Substitutions in a minibinder against phosphinothricin N-acetyltransferase

The target was phosphinothricin N-acetyltransferase from Victivallis vadensis. The site combined an exposed strand near its N-terminus, a neighboring helix and a few nearby residues. All structures and binding outcomes described here were predicted from models, and none was measured.

Target sequence: MKQNEFHIRLATPNDGGSVAEIYNHYIANSTATFAEEPYPPEKMAEKIRRIREEHGVYLLVEAGDGAVAGFACADAFRNLGANRLAELSIYFAPPYTGRGWGEPLLKQLIAELRNDRFYAGLMAVITADNGPSLRFHRRFGFLDAGQWKNAACKHSRWCDVQVLQFPLFTPVP

Starting binder, 83 residues: MSEVRRLLEELLRHNPGARFTDADGNPLSDDEVVAALEAGERSASGLRLIFPAETVTEESFRLYRDMRRAAGLPADYEVTVRR

Folding the sequences together gives this model.
């Protein structure tokens, strides 16, 4: 029988190396991220610190054996002072994909964002050919919010980008 | 009834599959859970909340955070989920 428990906690800067390792796998091997260069562990630690100090959320998943299995975070979608949209990043290390762990992780992320009440919406920005990611987000309840044609070029391949939006709260005048 | 106990009852009503154990996985009674949370951060850190993955909701996480806030506990906490 397999251990099928996992733990969700807030990430800390000390997790920068483990998070970077997961993210760098997808940088090197996919179009799931638009980044093309490895993300240094110390930069990831600084990003986690900044997000913890701002309106964002950074969650980490540990498998039953203590291995860092995945992460989810929400950071500002736009670098504009009036911005009230967060952008979701959610990734699992390959041995931990396909286990159904993403849905509980995203539920906790959303609960944390709603508690803060700063961001009114959560955006997912996904290459249009990433069927598994699109199905996951749509099944979760993200709504189509437009498609950007030829919006990214990675490894000399042009990608359309599907934008999805999940409402966090409805502002009251 | 304390605010912590009220929220515990609401959480268990909302998610009847939720379980509290000690660090070794032994089940705890509602009284033991409330006592552990109200005794402070050291005692609370020995407490493990387990949600079934198939029934956990956003509200489940919100209720647990509210319990911790009512007990004066820090925001940094861990939750266990079981498939």
């Amino acid at each position: 029988m397999k251990q099928n428990e996992f733990h969700i906690r807030l990430a800390t800067p000390n997790d920068g190396g483990s998070v970077a390792e997961i993210y760098n796998h997808y940088i090197a091997n996919s179009t799931a991220t638009f980044a093309e260069e490895p993300y240094p562990p110390e930069k990831m630690a600084e990003k986690i610190r900044r997000i913890r100090e701002e309106h964002g959320v950074y969650l980490l998943v540990e498998a039953g054996d203590g291995a860092v299995a995945g992460f989810a975070c929400a950071d500002a979608f736009r670098n504009l002072g009036a911005n009230r949209l967060a952008e979701l990043s959610i990734y699992f290390a390959p041995p931990y994909t396909g286990r159904g762990w993403g849905e509980p992780l995203l539920k906790q992320l959303i609960a944390e964002l709603r508690n803060d009440r700063f961001y009114a919406g959560l955006m997912a920005v996904i290459t249009a050919d990433n069927g598994p990611s699109l199905r996951f987000h749509r099944r979760f309840g993200f709504l189509d919010a437009g498609q950007w044609k030829n919006a990214a070029c990675k490894h000399s391949r042009w990608c359309d980008v599907q934008v999805l939006q999940f409402p966090l709260f409805t502002p009251v005048p | 009834m304390s605010e912590v106990r009220r929220l515990l009852e609401e959480l268990l009503r909302h998610n009847p599959g939720a379980r509290f154990t000690d660090a070794d996985g032994n089940p705890l009674s509602d009284d033991e859970v409330v006592a552990a949370l109200e005794a402070g951060e050291r005692s609370a850190s020995g407490l493990r909340l387990i949600f079934p993955a198939e029934t956990v909701t956003e509200e489940s996480f919100r209720l647990y955070r509210d319990m911790r806030r009512a007990a004066g506990l820090p925001a940094d906490y861990e939750v266990t989920v079981r498939r």

In the starting model, binder Val79 and Val81 paired through their backbones with target Ile8 and Phe6. The binder's fourth helix lay against the target helix bearing Pro104 to Asn115. Every substitution below was made in the binder, on the running best, which was initially the starting sequence.

The first design combined Glu58Asp and Glu78Leu. Helical Glu58 had contacted target Ile110 and Ala111 and formed a salt bridge with Arg114. Glu78, in a loop, had hydrogen-bonded to target His7 and touched Arg9, near the like-charged Glu62. The pair was predicted to weaken binding greatly, and the model found no reliable placement for the binder. Aspartate may have been too short for the salt bridge, and leucine cannot make side-chain hydrogen bonds, but the two effects were not separated.

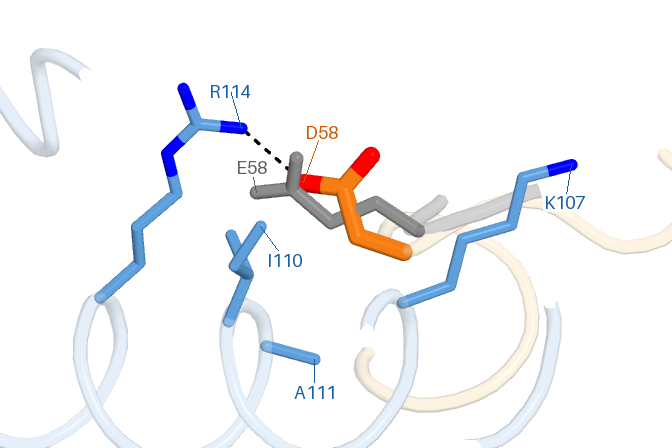
Glu58Asp beside target Lys107, Ile110, Ala111 and Arg114, with the old side chain gray, the new one orange and target residues blue. Only one of the repeated predictions is pictured each time, with dashes for its possible hydrogen bonds; the text follows the consensus of the predictions, so the two can differ.

Ile50Met changed a residue in the binder's second strand that only grazed target Glu5. The calculation strongly disfavored it, and the binder's position became uncertain. So marginal a contact did not explain the result, although a longer, unbranched side chain might have disturbed the binder's own sheet.

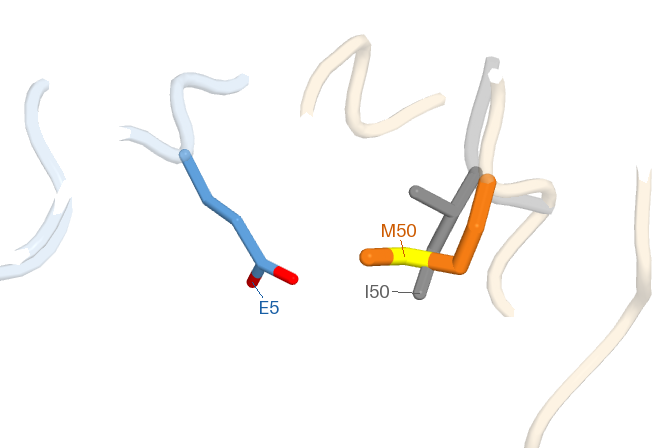
Ile50Met with target Glu5.

Val56Ala shortened a loop residue that rested on target Pro104 and hydrogen-bonded through its backbone to Lys107. It was predicted to destabilize the complex severely, leaving no dependable pose. Alanine retains the backbone groups, so the likelier cause was lost nonpolar contact with the proline ring.

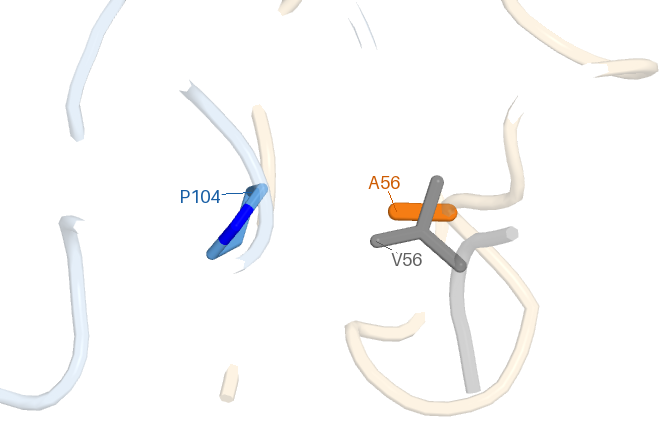
Val56Ala with target Pro104.

Arg82Tyr altered the binder's pairing strand, where arginine lay against target Glu5. This substitution was predicted to strengthen binding and entered the running best. Tyrosine touched the same glutamate, so the contacts offered no clear explanation. Its greater preference for strand conformations may have steadied this segment.

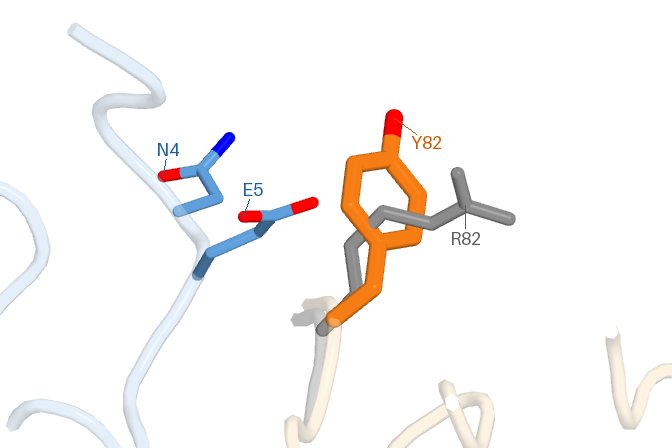
Arg82Tyr near target Asn4 and Glu5.

Glu58Gln and Phe61Tyr were introduced together in the fourth helix. Glu58 had formed the salt bridge to target Arg114, and Phe61 had sat against target Lys107 and Gln108. The design was heavily disfavored by the calculation and could not be placed with confidence. Either removing the charge or adding a hydroxyl to a closely fitted ring could have been responsible.

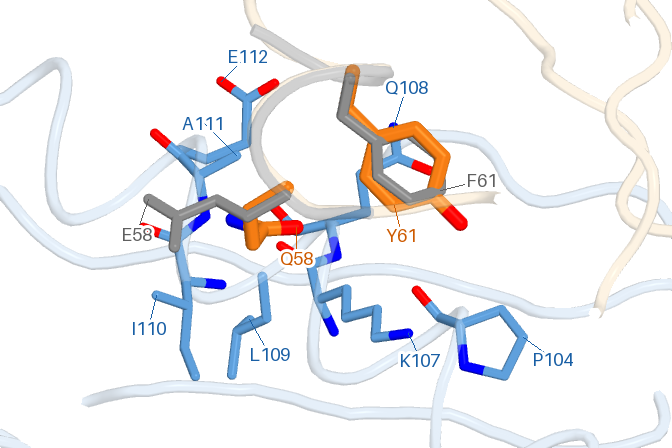
Glu58Gln and Phe61Tyr along the target helix from Pro104 to Glu112.

Ala53Leu enlarged a loop residue that lightly brushed target Pro104. Predicted binding weakened sharply. Leucine made fuller contact with the proline, but binder Val56 and Val81 both lost theirs, suggesting that the added bulk displaced better-fitting neighbors.

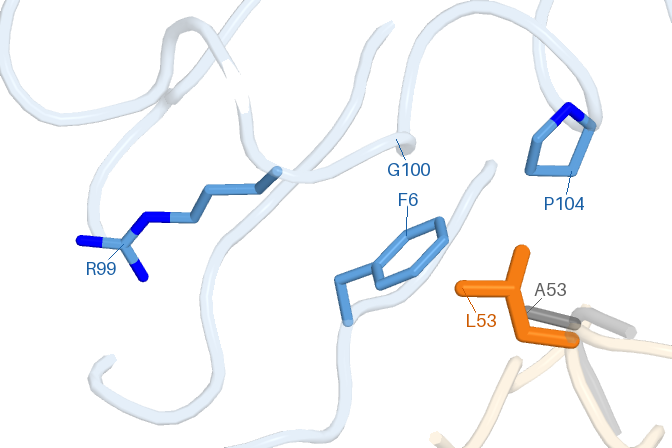
Ala53Leu among target Phe6, Arg99, Gly100 and Pro104.

The next design paired Arg62Phe with Tyr77Phe. Helical Arg62 had been in faint contact with target Ala111, while Tyr77, in a loop, had hydrogen-bonded to target Glu112. Together they were predicted to destabilize the complex markedly, and no trustworthy pose emerged. The design removed a charge and a hydroxyl at once, and by itself could not show which mattered.

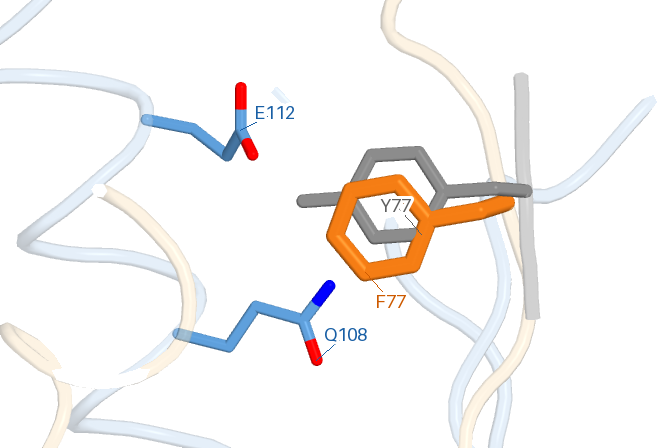
Tyr77Phe with target Gln108 and Glu112.

Val79Ile added a methylene to a strand residue whose backbone paired with target Ile8. The calculation disfavored it by a wide margin. The backbone hydrogen bond survived, and the contacts did not account for the decline, though space beside the paired strands may have been limited.

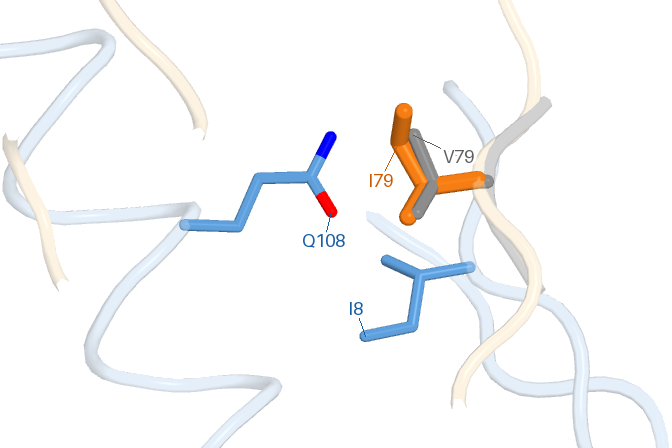
Val79Ile between target Ile8 and Gln108.

Val81Thr placed a hydroxyl on the strand residue that paired with target Phe6 and nestled against both Phe6 and Pro104. A large weakening of binding was predicted. The strand slipped by one residue, so that binder Thr80 paired with target Ile8 and binder Tyr82 with Phe6. Thr81 now faced target Glu5 and hydrogen-bonded to His7, while binder Asp76, Tyr77 and Glu78 each lost a polar interaction. Threonine resembles valine in shape, so its polarity probably made the nonpolar site less suitable.

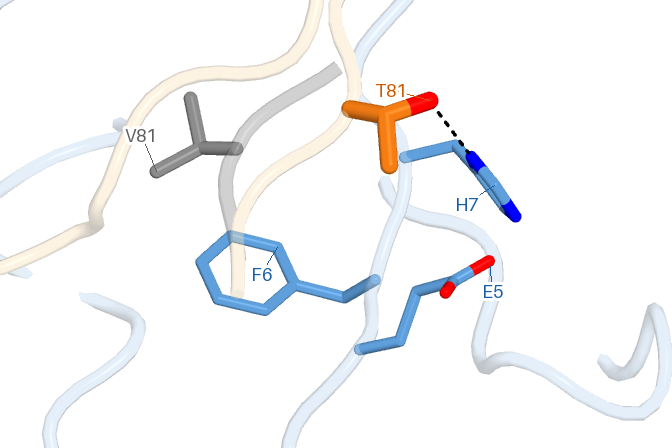
Val81Thr with target Glu5, Phe6 and His7.

Phe61Ile and Arg65Asn changed successive turns of the fourth helix. Phe61 had contacted target Lys107 and Gln108, and Arg65 had touched target Asn115 and formed a salt bridge with Glu112. The complex was predicted to be far less stable, with no well-defined arrangement. Isoleucine lacks the flat ring and asparagine lacks arginine's charge and reach, so either could have contributed. Both also suit helices less well.

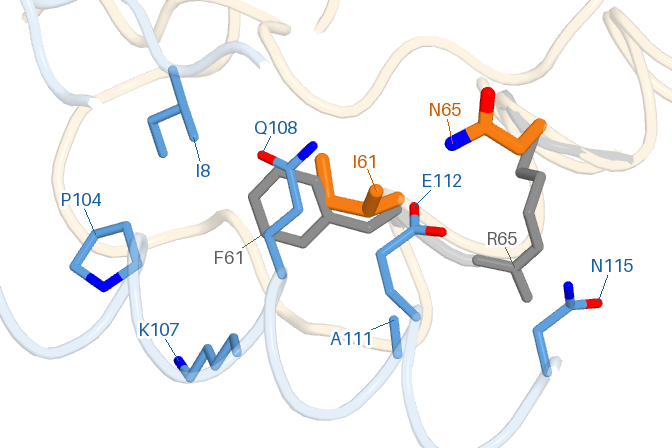
Phe61Ile and Arg65Asn facing target Ile8, Lys107, Gln108, Glu112 and Asn115.

Arg48His replaced a residue in the second strand that skimmed target His7. It was predicted to weaken binding substantially. Histidine made no persistent contact with the target. The lost contact was too slight to explain this, but arginine's long reach and positive charge may have been useful near target Glu5.

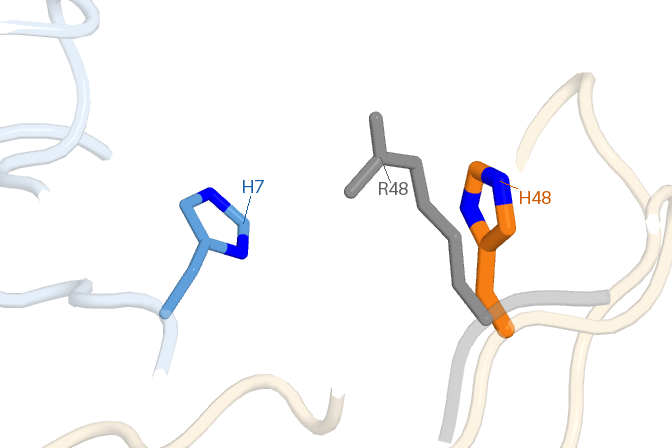
Arg48His with target His7.

Phe61Leu was combined with Tyr82His, changing the helical residue against target Lys107 and Gln108 and the strand residue against target Glu5. The calculation strongly disfavored the pair and did not settle on a pose. Leucine may have filled the space between the helices less well, or histidine may have supported the strand less well than tyrosine.

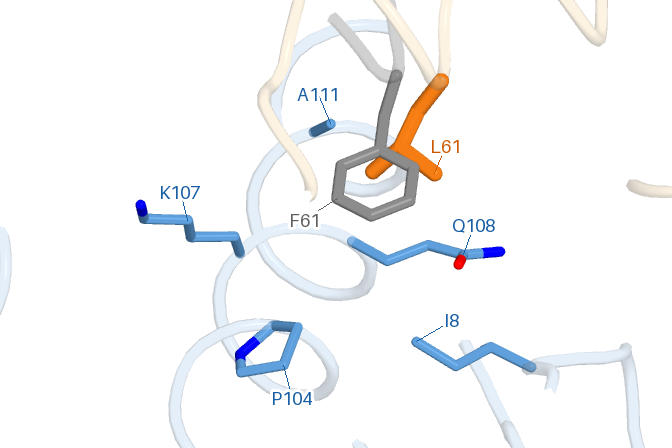
Phe61Leu near target Ile8, Pro104, Lys107, Gln108 and Ala111.

Asp76Ser and Glu78Asn neutralized the acids in the loop preceding the pairing strand. Asp76 had touched target Leu10 and formed a salt bridge with Arg52, and Glu78 had engaged target His7 and Arg9 close to Glu62. Binding was predicted to become much weaker. Ser76 had no lasting target contact, and Asn78 only grazed His7, Ile8 and Arg9. Any relief of repulsion from target Glu62 was apparently outweighed by the lost interactions, whose separate contributions remained unknown.

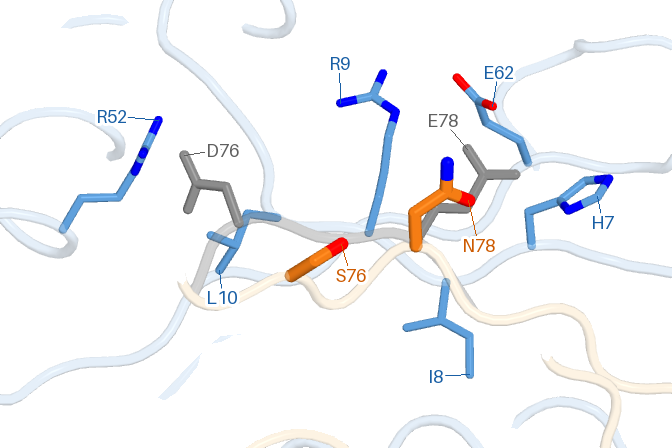
Asp76Ser and Glu78Asn with target His7, Ile8, Arg9, Leu10, Arg52 and Glu62.

Thr80Phe put an aromatic ring at a strand position that had touched target Glu5 and hydrogen-bonded to His7. It was predicted to destabilize the complex greatly. The binder shifted, with Phe80 pairing with target Ile8 and lying against Gln108. Other contacts formed, including binder Phe61 with target Ala111, but Val56 lost target Pro104, Asp76 lost Arg52 and Tyr77 lost Glu112. As with Val81Thr, the strand had changed register, suggesting that its alternation of nonpolar and polar side chains helped set the alignment.

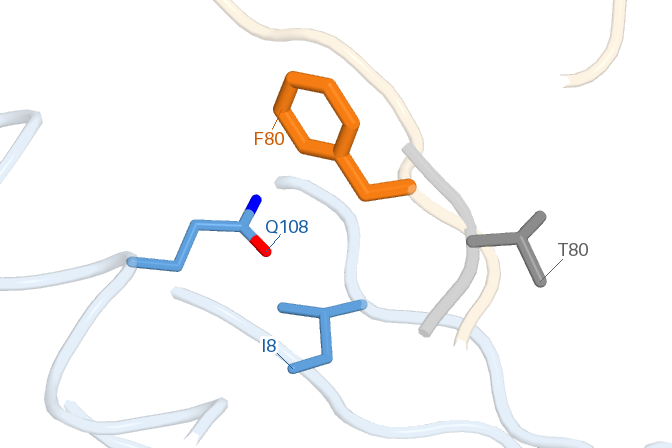
Thr80Phe with target Ile8 and Gln108.

Tyr77Phe was then made alone, removing the hydroxyl that hydrogen-bonded to target Glu112. The calculation favored it, and it joined Tyr82 in the running best. Phe77 made light contacts with target Ile8, Arg9, Leu10, Gln108 and Glu112, and binder Glu78 lost its hydrogen bond to target His7. A nonpolar ring may have suited this partly enclosed position better, since a hydroxyl is costly to strip of water. The result also implicated Arg62Phe, alone or in combination, in the earlier pair's decline.

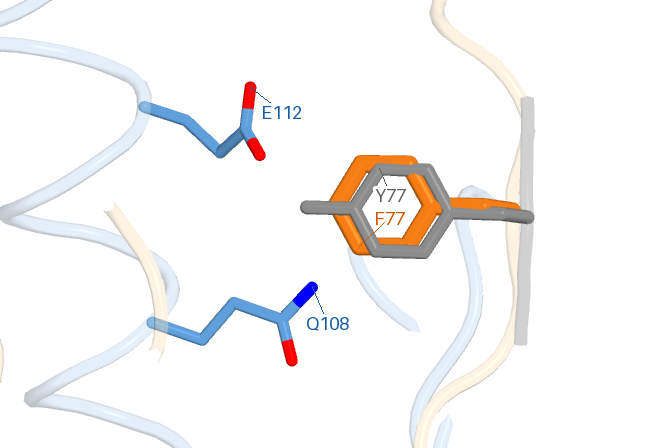
Tyr77Phe beside target Gln108 and Glu112.

Phe61Met and Ala75Tyr came next. Phe61 had rested on target Pro104, Lys107 and Gln108, and the loop residue Ala75 had just reached target Leu10. The pair was predicted to weaken binding severely, and the binding geometry was unresolved. Flexible methionine may have been a poor replacement for the ring, or tyrosine may have crowded the loop.

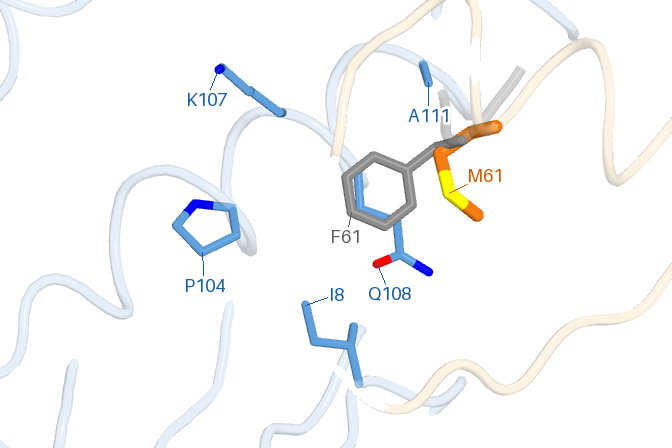
Phe61Met with target Ile8, Pro104, Lys107, Gln108 and Ala111.

Arg83Gln changed the binder's C-terminal residue, which paired with target Asn4, touched Gly100 and hydrogen-bonded to the backbones of Arg99 and Gly100. Predicted binding was essentially unchanged, and the running best was retained. Glutamine kept the bonds to target Asn4 and Arg99 and exchanged Gly100 for a hydrogen bond to Trp101, while binder Glu78 regained its bond to target His7. The trade appeared roughly even, suggesting that a positive charge was unnecessary here.

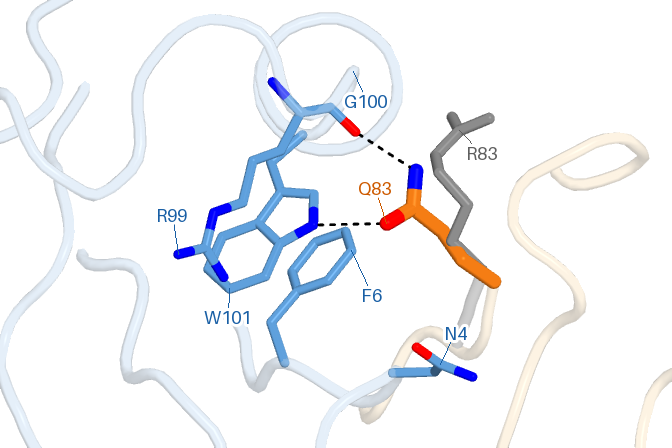
Arg83Gln among target Asn4, Phe6, Arg99, Gly100 and Trp101.

Ile50Ala was then combined with Arg83Gln. Ile50 had lain at the edge of contact with target Glu5, and Arg83 had engaged target Asn4, Arg99 and Gly100. This design was predicted to stabilize the complex and became the running best. Gln83 again bonded to target Asn4, Arg99 and Trp101. Ala50 made no regular target contact, and target Glu5 lost both a salt bridge to binder Arg48 and its contact with Tyr82. Because Arg83Gln alone had been neutral, the gain pointed to Ile50Ala, possibly in concert with it. The contacts did not explain the gain, but the contrast with Ile50Met suggested that a small side chain fitted better.

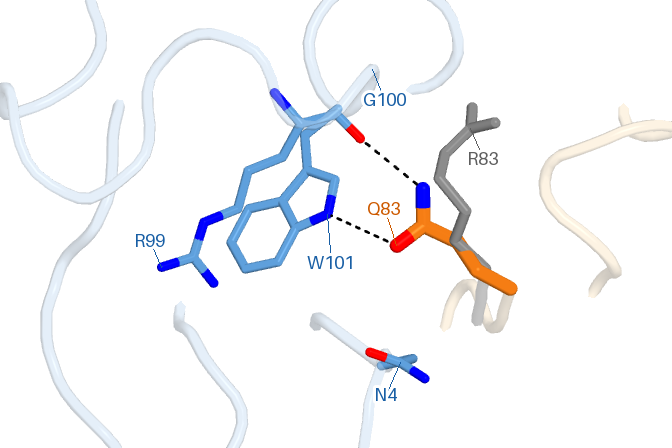
Arg83Gln with target Asn4, Arg99, Gly100 and Trp101.

That design was the best overall, carrying Ile50Ala, Tyr77Phe, Arg82Tyr and Arg83Gln. It was predicted to bind far more strongly than the starting design, with a confidently modeled interface.

Final binder: MSEVRRLLEELLRHNPGARFTDADGNPLSDDEVVAALEAGERSASGLRLAFPAETVTEESFRLYRDMRRAAGLPADFEVTVYQ

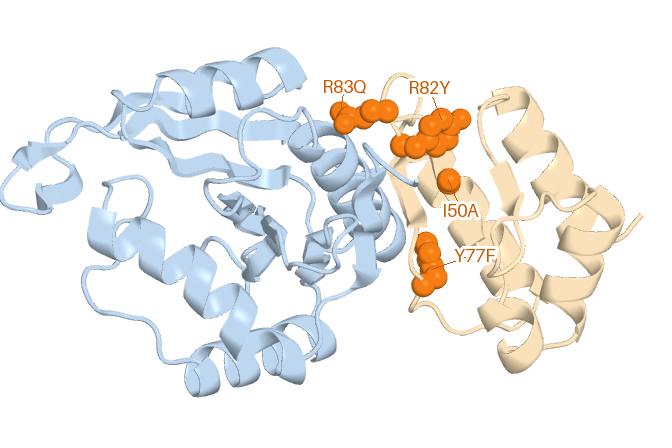
The final complex, with the target pale blue, the binder pale orange and side chains that differ from the start as orange spheres.

Overall, the predictions favored a binder strand held in register against target Asn4, Phe6 and Ile8. That meant valine at binder positions 79 and 81, with polar Thr80 between them facing target His7. Tyrosine was preferred to arginine at 82, and either glutamine or arginine served at 83. Around target Pro104, the calculation favored nonpolar Val56 and Val81 with a small Ala53 beside them.

Along the target helix, the favored designs kept Phe61 against target Lys107 and Gln108, Glu58 paired with target Arg114, Arg65 paired with target Glu112, and Arg69 bonded to target Asn115. They also kept Asp76 opposite target Arg52 and Glu78 beside target His7 and Arg9. Arg69 was never varied and the others were changed only in pairs, so their individual importance remained uncertain. At the margins, the predictions favored Phe77, Arg48 and probably a small residue at 50. They argued against added bulk at 53 or 79, trimming Val56, replacing Arg62 with phenylalanine, and breaking the strand's alternation of nonpolar and polar side chains.